Interviewer: The target is a TerB family tellurite resistance protein from a Chloroflexota bacterium: MISSEVVTQTWQDMSQVPAHQSPELVEQMQAEQPAALGYLLYLDDLPFNQYEQELVFYIGMVVWQIMKRSDQQLYQVTVEKMIEAQESNLEILERLATNDEYDFIESVQILIRTYPEPQVLRYVVEAIMEDDPEEEGFRDEYKGLAFVHLKALLDAFVSSLAPRPRLVA

The starting design is a 65-residue minibinder: MRKRFFEAISSDDFFKDAKEEAKEAFKSPDNKERRQYAVAIIIFFFSGSFEFFYYIIEETLEDDD

Modelled complex:
């Protein structure tokens, strides 16, 4: 399980990447994770403005870098795993939409507590909520769309981690 | 920082081919109505407050440290 310290160190490292190194990092993602990069590049059908598209892409890059720092080997995400993650999340939301408020809160808490990488999930939500004082910010009505879009990517990465080696004395 | 990464991908012809492959893989004409439905459902689900969902996450994980 990736620690909150690794998550924090990763987004701090990403914030220090010089502008001239950004293209190399994106090329590295294309080489290592072509399906994941493609998923982040093609946002034209989503109702995001330019700022929102840039933020979603950036958060996705940070998630990739966090997942690379797992002690489990990260395999290449497939298009099939991405599609499966998207469908699974939609089914979860459809079920949650039928709950009353108390059952909804309890159900969401269970999903969060059982999620394999809860600190990475927390980073995604926190990054979407972060205000940029120099920009208009992420419009509230589209934050959920950004979250579900990025959670599908995170799910696909999590399902692409090799099983942890058992270290039994 | 975010603008720096986006400028990189928007100015590189290399990534134009990657975008076209992603379009065929994820956003084909055959599933367009499904994708539009998904967008509508997600927006509706969070229309009350994404902030409420954020607080559920923060409180749920607050005690795990």
């Amino acid at each position: 399980m990736i620690s909150s310290e690794v998550v924090t160190q990763t987004w701090q490292d990403m914030s220090q990447v010089p502008a001239h190194q950004s293209p190399e990092l994106v090329e590295q993602m294309q080489a290592e994770q072509p399906a994941a990069l493609g998923y982040l590049l093609y946002l034209d059908d989503l109702p995001f403005n330019q700022y929102e598209q840039e933020l979603v892409f950036y958060i996705g890059m940070v998630v990739w870098q966090i997942m690379k720092r797992s002690d489990q080997q990260l395999y290449q995400v497939t298009v099939e795993k991405m599609i499966e993650a998207q469908e699974s999340n939609l089914e979860i939301l459809e079920r949650l939409a039928t709950n009353d408020e108390y059952d909804f809160i309890e159900s969401v808490q269970i999903l969060i507590r059982t999620y394999p990488e809860p600190q990475v999930l927390r980073y995604v939500v926190e990054a979407i909520m972060e205000d940029d004082p120099e920009e208009e910010g992420f419009r509230d009505e589209y934050k959920g769309l950004a979250f579900v879009h990025l959670k599908a990517l995170l799910d696909a990465f999590v399902s692409s981690l090799a099983p942890r080696p058992r270290l039994v004395a | 920082m975010r603008k720096r990464f986006f400028e990189a991908i928007s100015s590189d012809d290399f990534f134009k081919d990657a975008k076209e492959e992603a379009k065929e893989a994820f956003k084909s004409p055959d599933n367009k109505e499904r994708r539009q439905y998904a967008v509508a459902i997600i927006i509706f689900f969070f229309s009350g407050s994404f902030e409420f969902f954020y607080y559920i996450i923060e409180e749920t994980l607050e005690d795990d440290d």

Where do they meet?

Designer: The binder's four helices cover a broad, mostly helical site with hydrophobic patches and many acidic residues. All structures and outcomes here come from computational prediction, not measurement.

Interviewer: The first trial puts tryptophan in place of binder Tyr54, which touches target Val125 and Met129, and arginine in place of Ile57, which touches target Ile112, Arg122 and Val125. What's the binding verdict?

Designer: Very unfavorable: predicted binding is far weaker, with no reliable placement of the binder. Arginine may be ill suited to a greasy patch beside another positive charge. The start remains the working design.

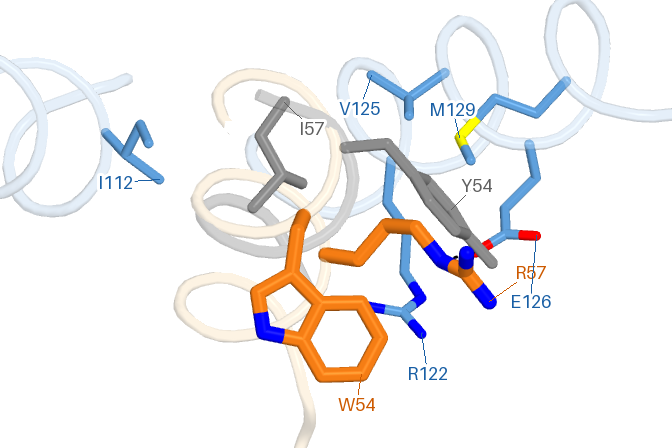
Arginine for Ile57 and tryptophan for Tyr54, with old side chains gray, new ones orange, and target residues including Ile112, Arg122 and Met129 blue. Throughout, dashed lines are the polar contacts of just the one model drawn; the text follows the consensus of the predictions, so the two can differ.

Interviewer: Take leucine in place of Phe5, nestled among target Met14, Leu25, Val26 and Phe57; isoleucine for Phe53, against target Val108 and Phe147; and aspartate for Glu58, paired with target Arg122. Is affinity better?

Designer: No, predicted affinity is poorer. Asp58 keeps the salt bridge, but Leu5 loses target Met14, Leu25 and Val26, and Ile53 makes only glancing contact. The smaller side chains probably underfill both sites.

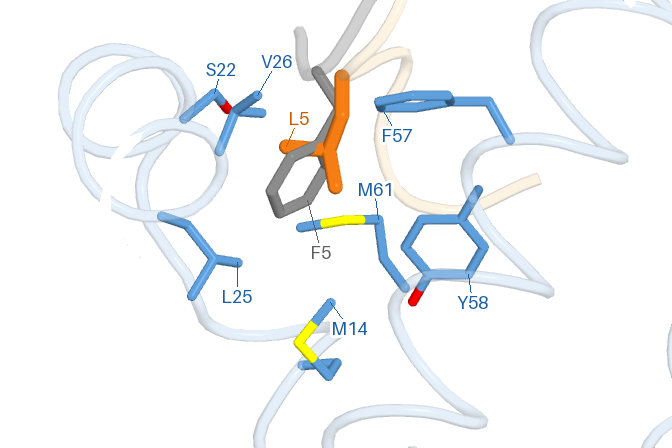
Leucine for Phe5, with target Met14, Leu25 and Phe57.

Interviewer: Leucine replaces Phe6, on target Gln53 and Glu54; tryptophan replaces Phe26, on target Tyr39 and Ile83; glutamine replaces Arg34, paired with target Glu87; and histidine replaces Tyr54, on target Met129. Gain, loss or neutral?

Designer: A predicted loss. The salt bridge disappears, Leu6 lets go of target Gln53, and Trp26 shifts toward target Tyr42, while His54 keeps its partners. No single edit can be blamed.

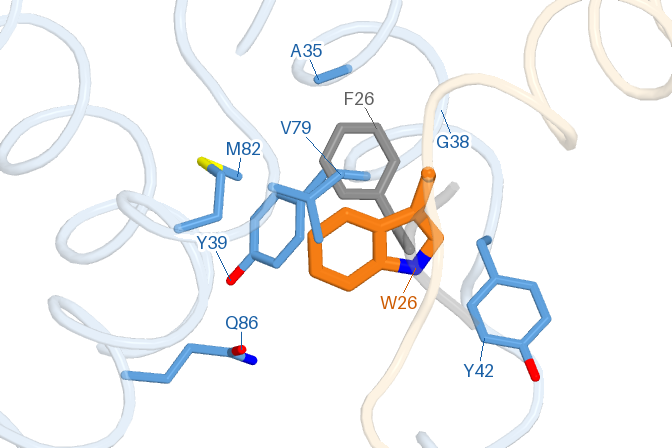
Tryptophan for Phe26 near target Tyr39 and Tyr42, with the old binder overlaid on the new pose.

Interviewer: Arg2 touches target Glu54, Leu55 and Tyr58 and pairs with Asp132. Is proline in its place an improvement or a liability?

Designer: Neither; it's predicted to be neutral, and isn't kept. Pro2 still meets target Leu55 and Tyr58, so the salt bridge seems dispensable.

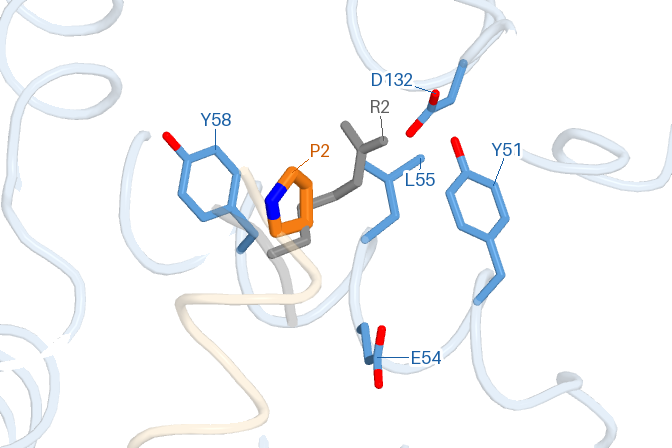
Proline for Arg2, with target Leu55, Tyr58 and Asp132.

Interviewer: Glutamate, serine and histidine replace Arg2, Arg34 and Arg35, which pair respectively with target Asp132, Glu87 and Asp45. Alanine replaces Ile57, on target Ile112 and Val125. Does that help or hurt?

Designer: It hurts predicted binding badly. Those salt bridges vanish, Glu2 faces a like charge, and Ala57 hardly reaches the target. A hydrogen bond from His35 to target Tyr42 apparently cannot compensate.

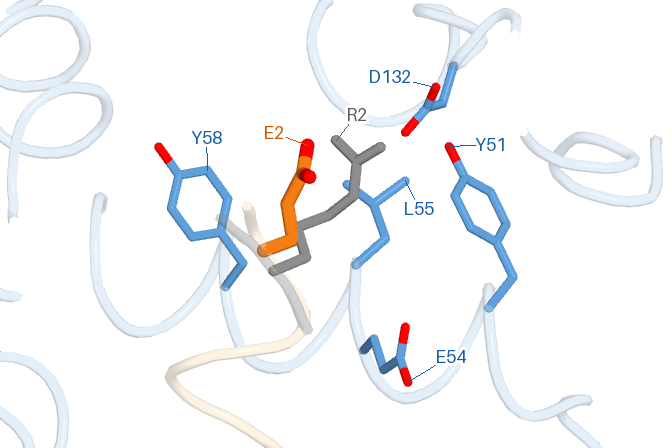
Glutamate for Arg2, with target Leu55, Tyr58 and Asp132.

Interviewer: Consider leucine in place of Phe26, on target Tyr39 and Met82; tyrosine for Phe46, on target Leu93, Gly144 and Val148; and glycine for Asp65, which grazes target Arg122. Stronger or weaker?

Designer: Far weaker in the prediction, with no dependable pose. Losing a ring at 26 or burying a hydroxyl at 46 could be responsible.

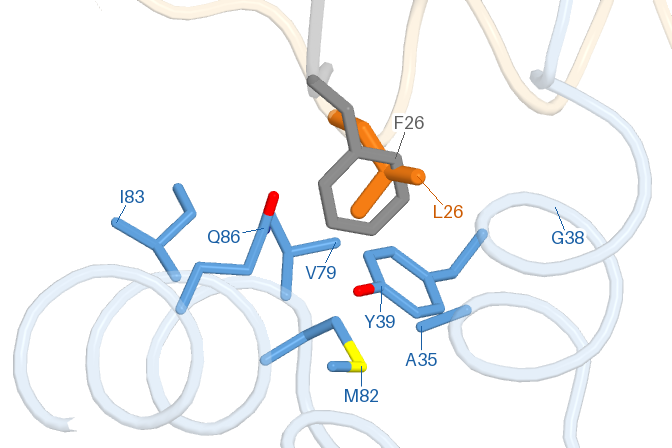
Leucine for Phe26, with target Tyr39, Val79 and Met82.

Interviewer: Methionine replaces Phe14, on target Gln30; valine replaces Ile41, on target Leu90; and tryptophan replaces Phe53, on target Val108 and Phe147. What's the verdict?

Designer: Indifferent: no real predicted change, so none is kept. Met14 moves to target Glu27, Val41 keeps its partner, and Trp53 trades target Phe147 for Phe104, plausibly an even exchange.

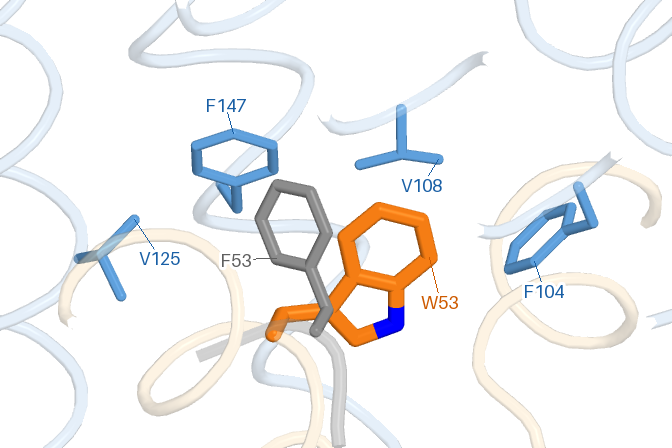
Tryptophan for Phe53, with target Phe104, Val108 and Phe147.

Interviewer: Does affinity improve with leucine in place of Phe14, on target Gln30; valine for Ala38, on target Leu90; and arginine for Glu58, paired with target Arg122?

Designer: No, computed affinity is poorer. Arg58 gives up the salt bridge, Leu14 only brushes its partner, and binder Tyr37 loses its hydrogen bond to target Glu94. Each may contribute.

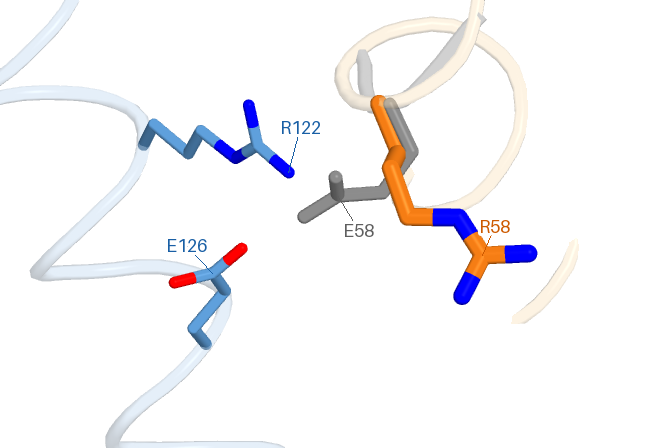
Arginine for Glu58, with target Arg122 and Glu126.

Interviewer: How would you label tyrosine in place of Phe6, which rests against target Gln53 and Glu54?

Designer: A predicted gain, and it becomes the working design. Tyr6 keeps those neighbors, reaches target Phe57 and hydrogen-bonds to target Asp44. The hydroxyl likely suits this polar edge while the ring preserves packing.

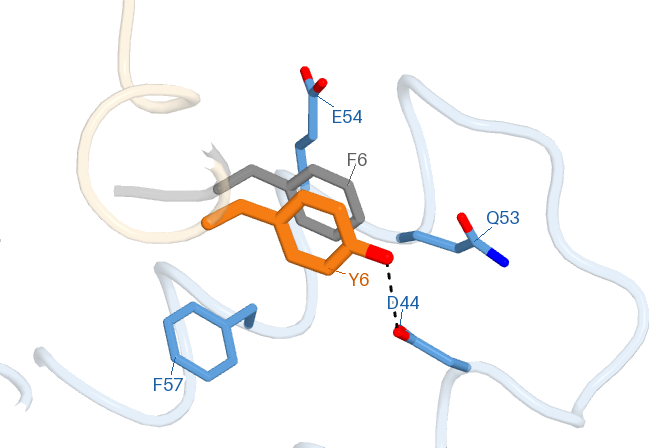
Tyrosine for Phe6, with target Asp44, Glu54 and Phe57.

Interviewer: Proline replaces Arg2, now touching target Leu55, Tyr58 and Glu130, and valine replaces Phe45, on target Leu93, Leu96, Ala97 and Phe104. Improvement or liability?

Designer: It improves predicted binding, and both carry forward. Val45 loses target Leu96, but binder Ile41 and Ile42 gain target Ala97 and Leu93, so the helix may settle closer. Proline's earlier neutrality points toward valine, though the background differs.

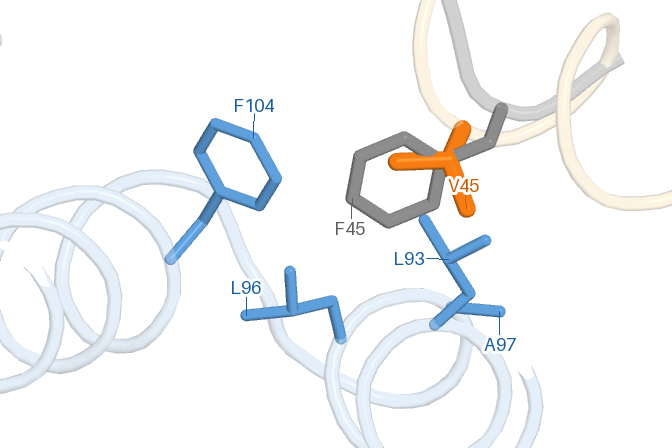
Valine for Phe45, with target Leu93, Ala97 and Phe104.

Interviewer: Tyr37 lies against target Leu90 and hydrogen-bonds to Glu94. Does lysine in its place help or hurt?

Designer: It hurts modelled binding. Lys37 finds no lasting partner, suggesting that an opposite charge alone doesn't replace the ring and its hydrogen bond.

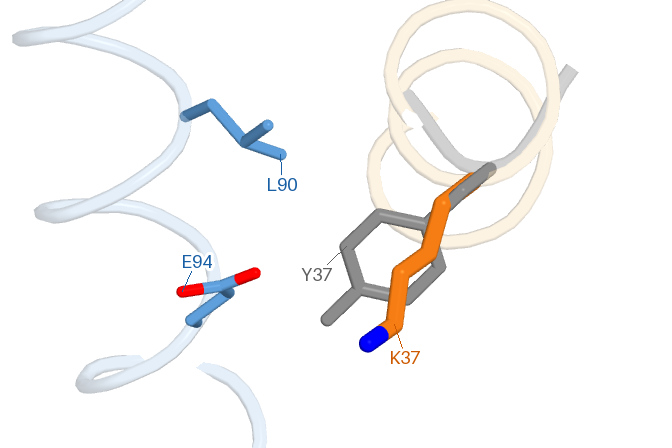
Lysine for Tyr37, with target Leu90 and Glu94.

Interviewer: Leucine replaces Ala18, which skims target Gln30 and Leu41, and isoleucine replaces Phe44, on target Ala97. Stronger or weaker than the working design?

Designer: Predicted weaker. Leu18 now packs against target Gln30, Leu37 and Leu41, while Ile44 loses contact. Either that loss or crowding at 18 could explain it.

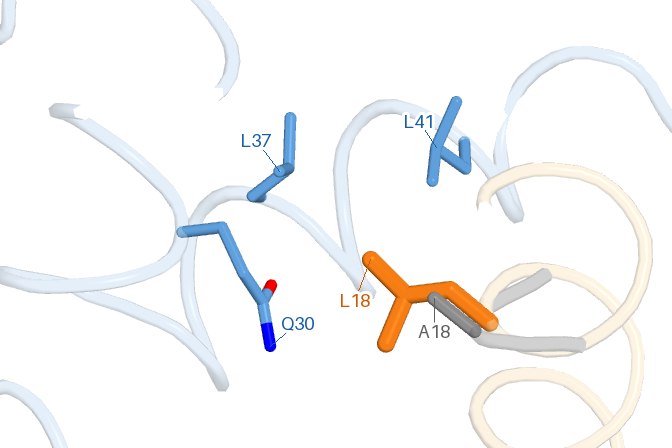
Leucine for Ala18, with target Gln30, Leu37 and Leu41.

Interviewer: What's the verdict on leucine in place of both Ala25, on target Val79, and Arg34, which touches target Leu90 and pairs with Glu87?

Designer: Unfavorable: weaker binding is expected. Leu25 adds no partner and Leu34 holds none, making the lost salt bridge the likelier cause.

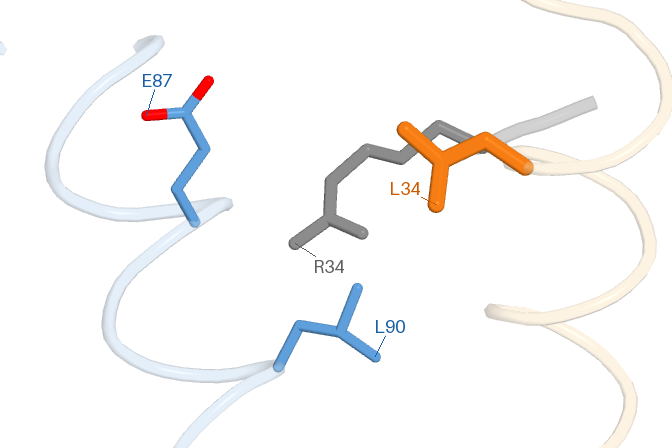
Leucine for Arg34, with target Glu87 and Leu90.

Interviewer: Threonine replaces Asp12, near target Glu27; glycine replaces Lys27, paired with target Asp45; leucine replaces Ile41, on target Glu94 and Ala97; and valine replaces Ile42, on target Leu93, Leu145 and Val148. Better affinity?

Designer: Yes, better predicted affinity, and all four are kept. Leu41 takes over target Leu93, Val42 retains target Leu145 and Val148, and Thr12 removes a like-charge pairing. Repacking and reduced repulsion may outweigh the lost salt bridge.

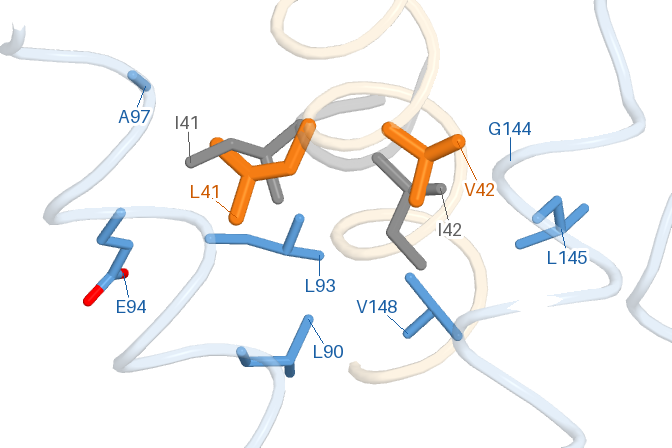
Valine for Ile42 and leucine for Ile41, with target Leu93, Leu145 and Val148.

Interviewer: Ile9 sits among target Ser22, Pro23, Val26 and Phe57. Is lysine in its place a gain, a loss or neutral?

Designer: A large predicted loss. Lys9 forms a salt bridge with target Asp44 but abandons Ser22, Pro23 and Val26. Nonpolar packing seems to matter much more here.

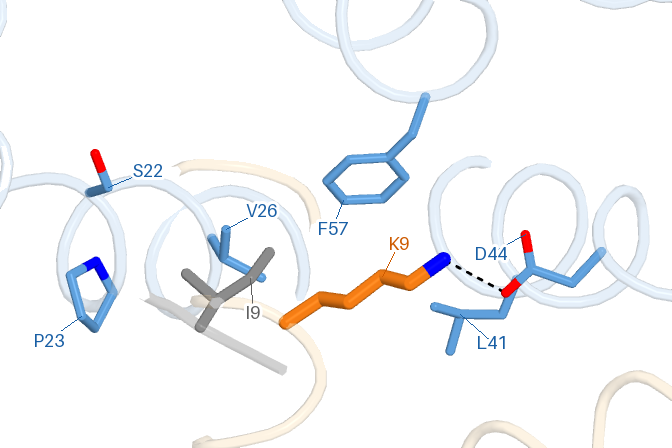
Lysine for Ile9, with target Val26, Asp44 and Phe57.

Interviewer: Asparagine replaces Phe14, on target Val26, Glu27 and Gln30; histidine replaces Arg34, paired with target Glu87; leucine replaces Phe52, on target Phe104; and phenylalanine replaces Leu61, on target Ile112 and Pro118. Improvement or liability?

Designer: A predicted liability. Leu52 keeps its partners and Phe61 adds target Gln119, but Asn14 disengages and His34 offers only a hydrogen bond for the salt bridge. Those last two are plausible causes.

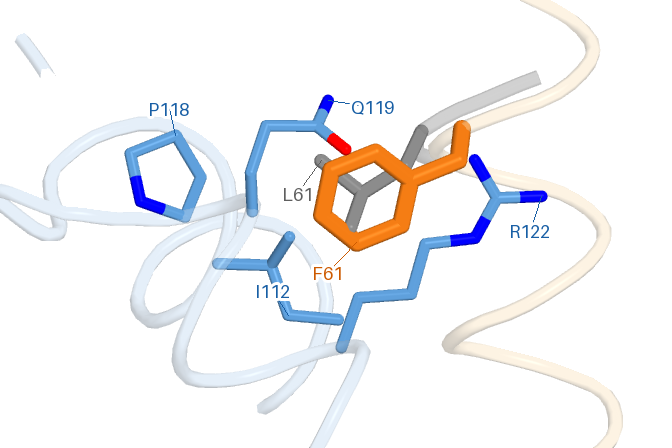
Phenylalanine for Leu61, with target Ile112, Pro118 and Gln119.

Interviewer: Take leucine in place of Ile9, on target Val26 and Phe57, with isoleucine for Ala38, which grazes target Leu90 and Leu145. Help or hurt?

Designer: It hurts computed binding. Both keep the same neighbors, so their contacts don't explain it, though hydrogen bonds to target Gln30 and Gln86 disappear elsewhere.

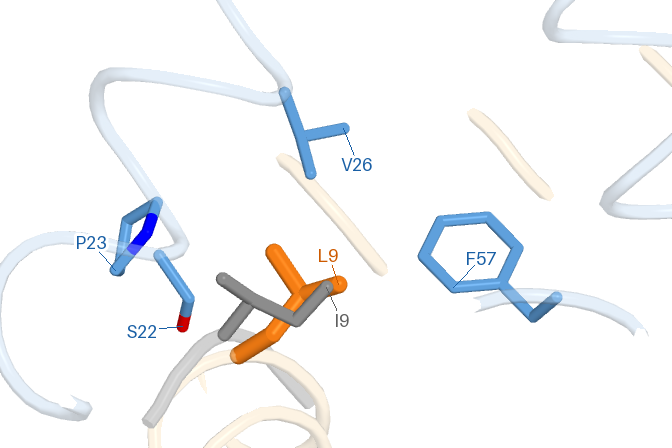
Leucine for Ile9, with target Pro23, Val26 and Phe57.

Interviewer: Lysine replaces Tyr37, hydrogen-bonded to target Glu94; isoleucine replaces Ala38, just reaching target Leu90; and valine replaces Ile57, on target Ile112 and Val125. Stronger or weaker?

Designer: Predicted stronger, and all three stay. Lys37 and Ile38 both rest on target Leu90, Val57 keeps its partners, and binder Lys19 gains a salt bridge to target Asp44. The first two edits appeared in losing trials, so either context matters or valine outweighs them.

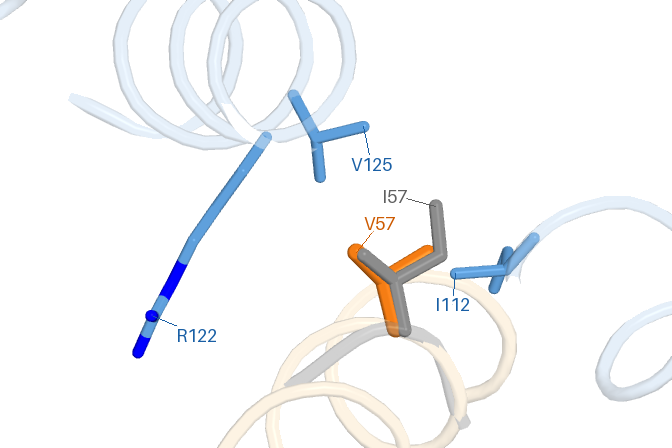
Valine for Ile57, with target Ile112, Arg122 and Val125.

Interviewer: Which design is best overall?

Designer: That one, predicted to bind far better than the start, with a confidently modelled interface. It carries Pro2, Tyr6, Thr12, Gly27, Lys37, Ile38, Leu41, Val42, Val45 and Val57: MPKRFYEAISSTDFFKDAKEEAKEAFGSPDNKERRQKIVALVIFVFSGSFEFFYYIVEETLEDDD

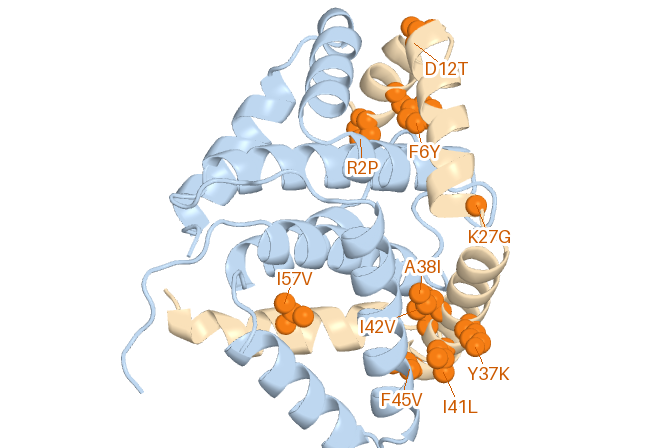
The final complex, target pale blue and binder pale orange, with side chains changed from the start as orange spheres.

Interviewer: What does this target want from a binder?

Designer: The predictions favor well-fitted hydrophobic packing with polar partners at its edges. The clearest evidence, from single edits, supports isoleucine at binder position 9 and tyrosine at 6, although the latter's hydrogen bond is absent from the final model.

Combined edits suggest keeping aromatic rings at 5, 26 and 53, phenylalanine at 46, and Arg34 and Glu58 opposite target Glu87 and Arg122. They favor aliphatic side chains at 41, 42 and 45, around target Leu93, and valine or isoleucine at 57. Binder Phe50 is well embedded but untested.

The predictions argue against a positive charge at 9 and, less directly, arginine or alanine at 57. A new salt bridge or a bulkier side chain is not expected to help if it costs packing that already fits.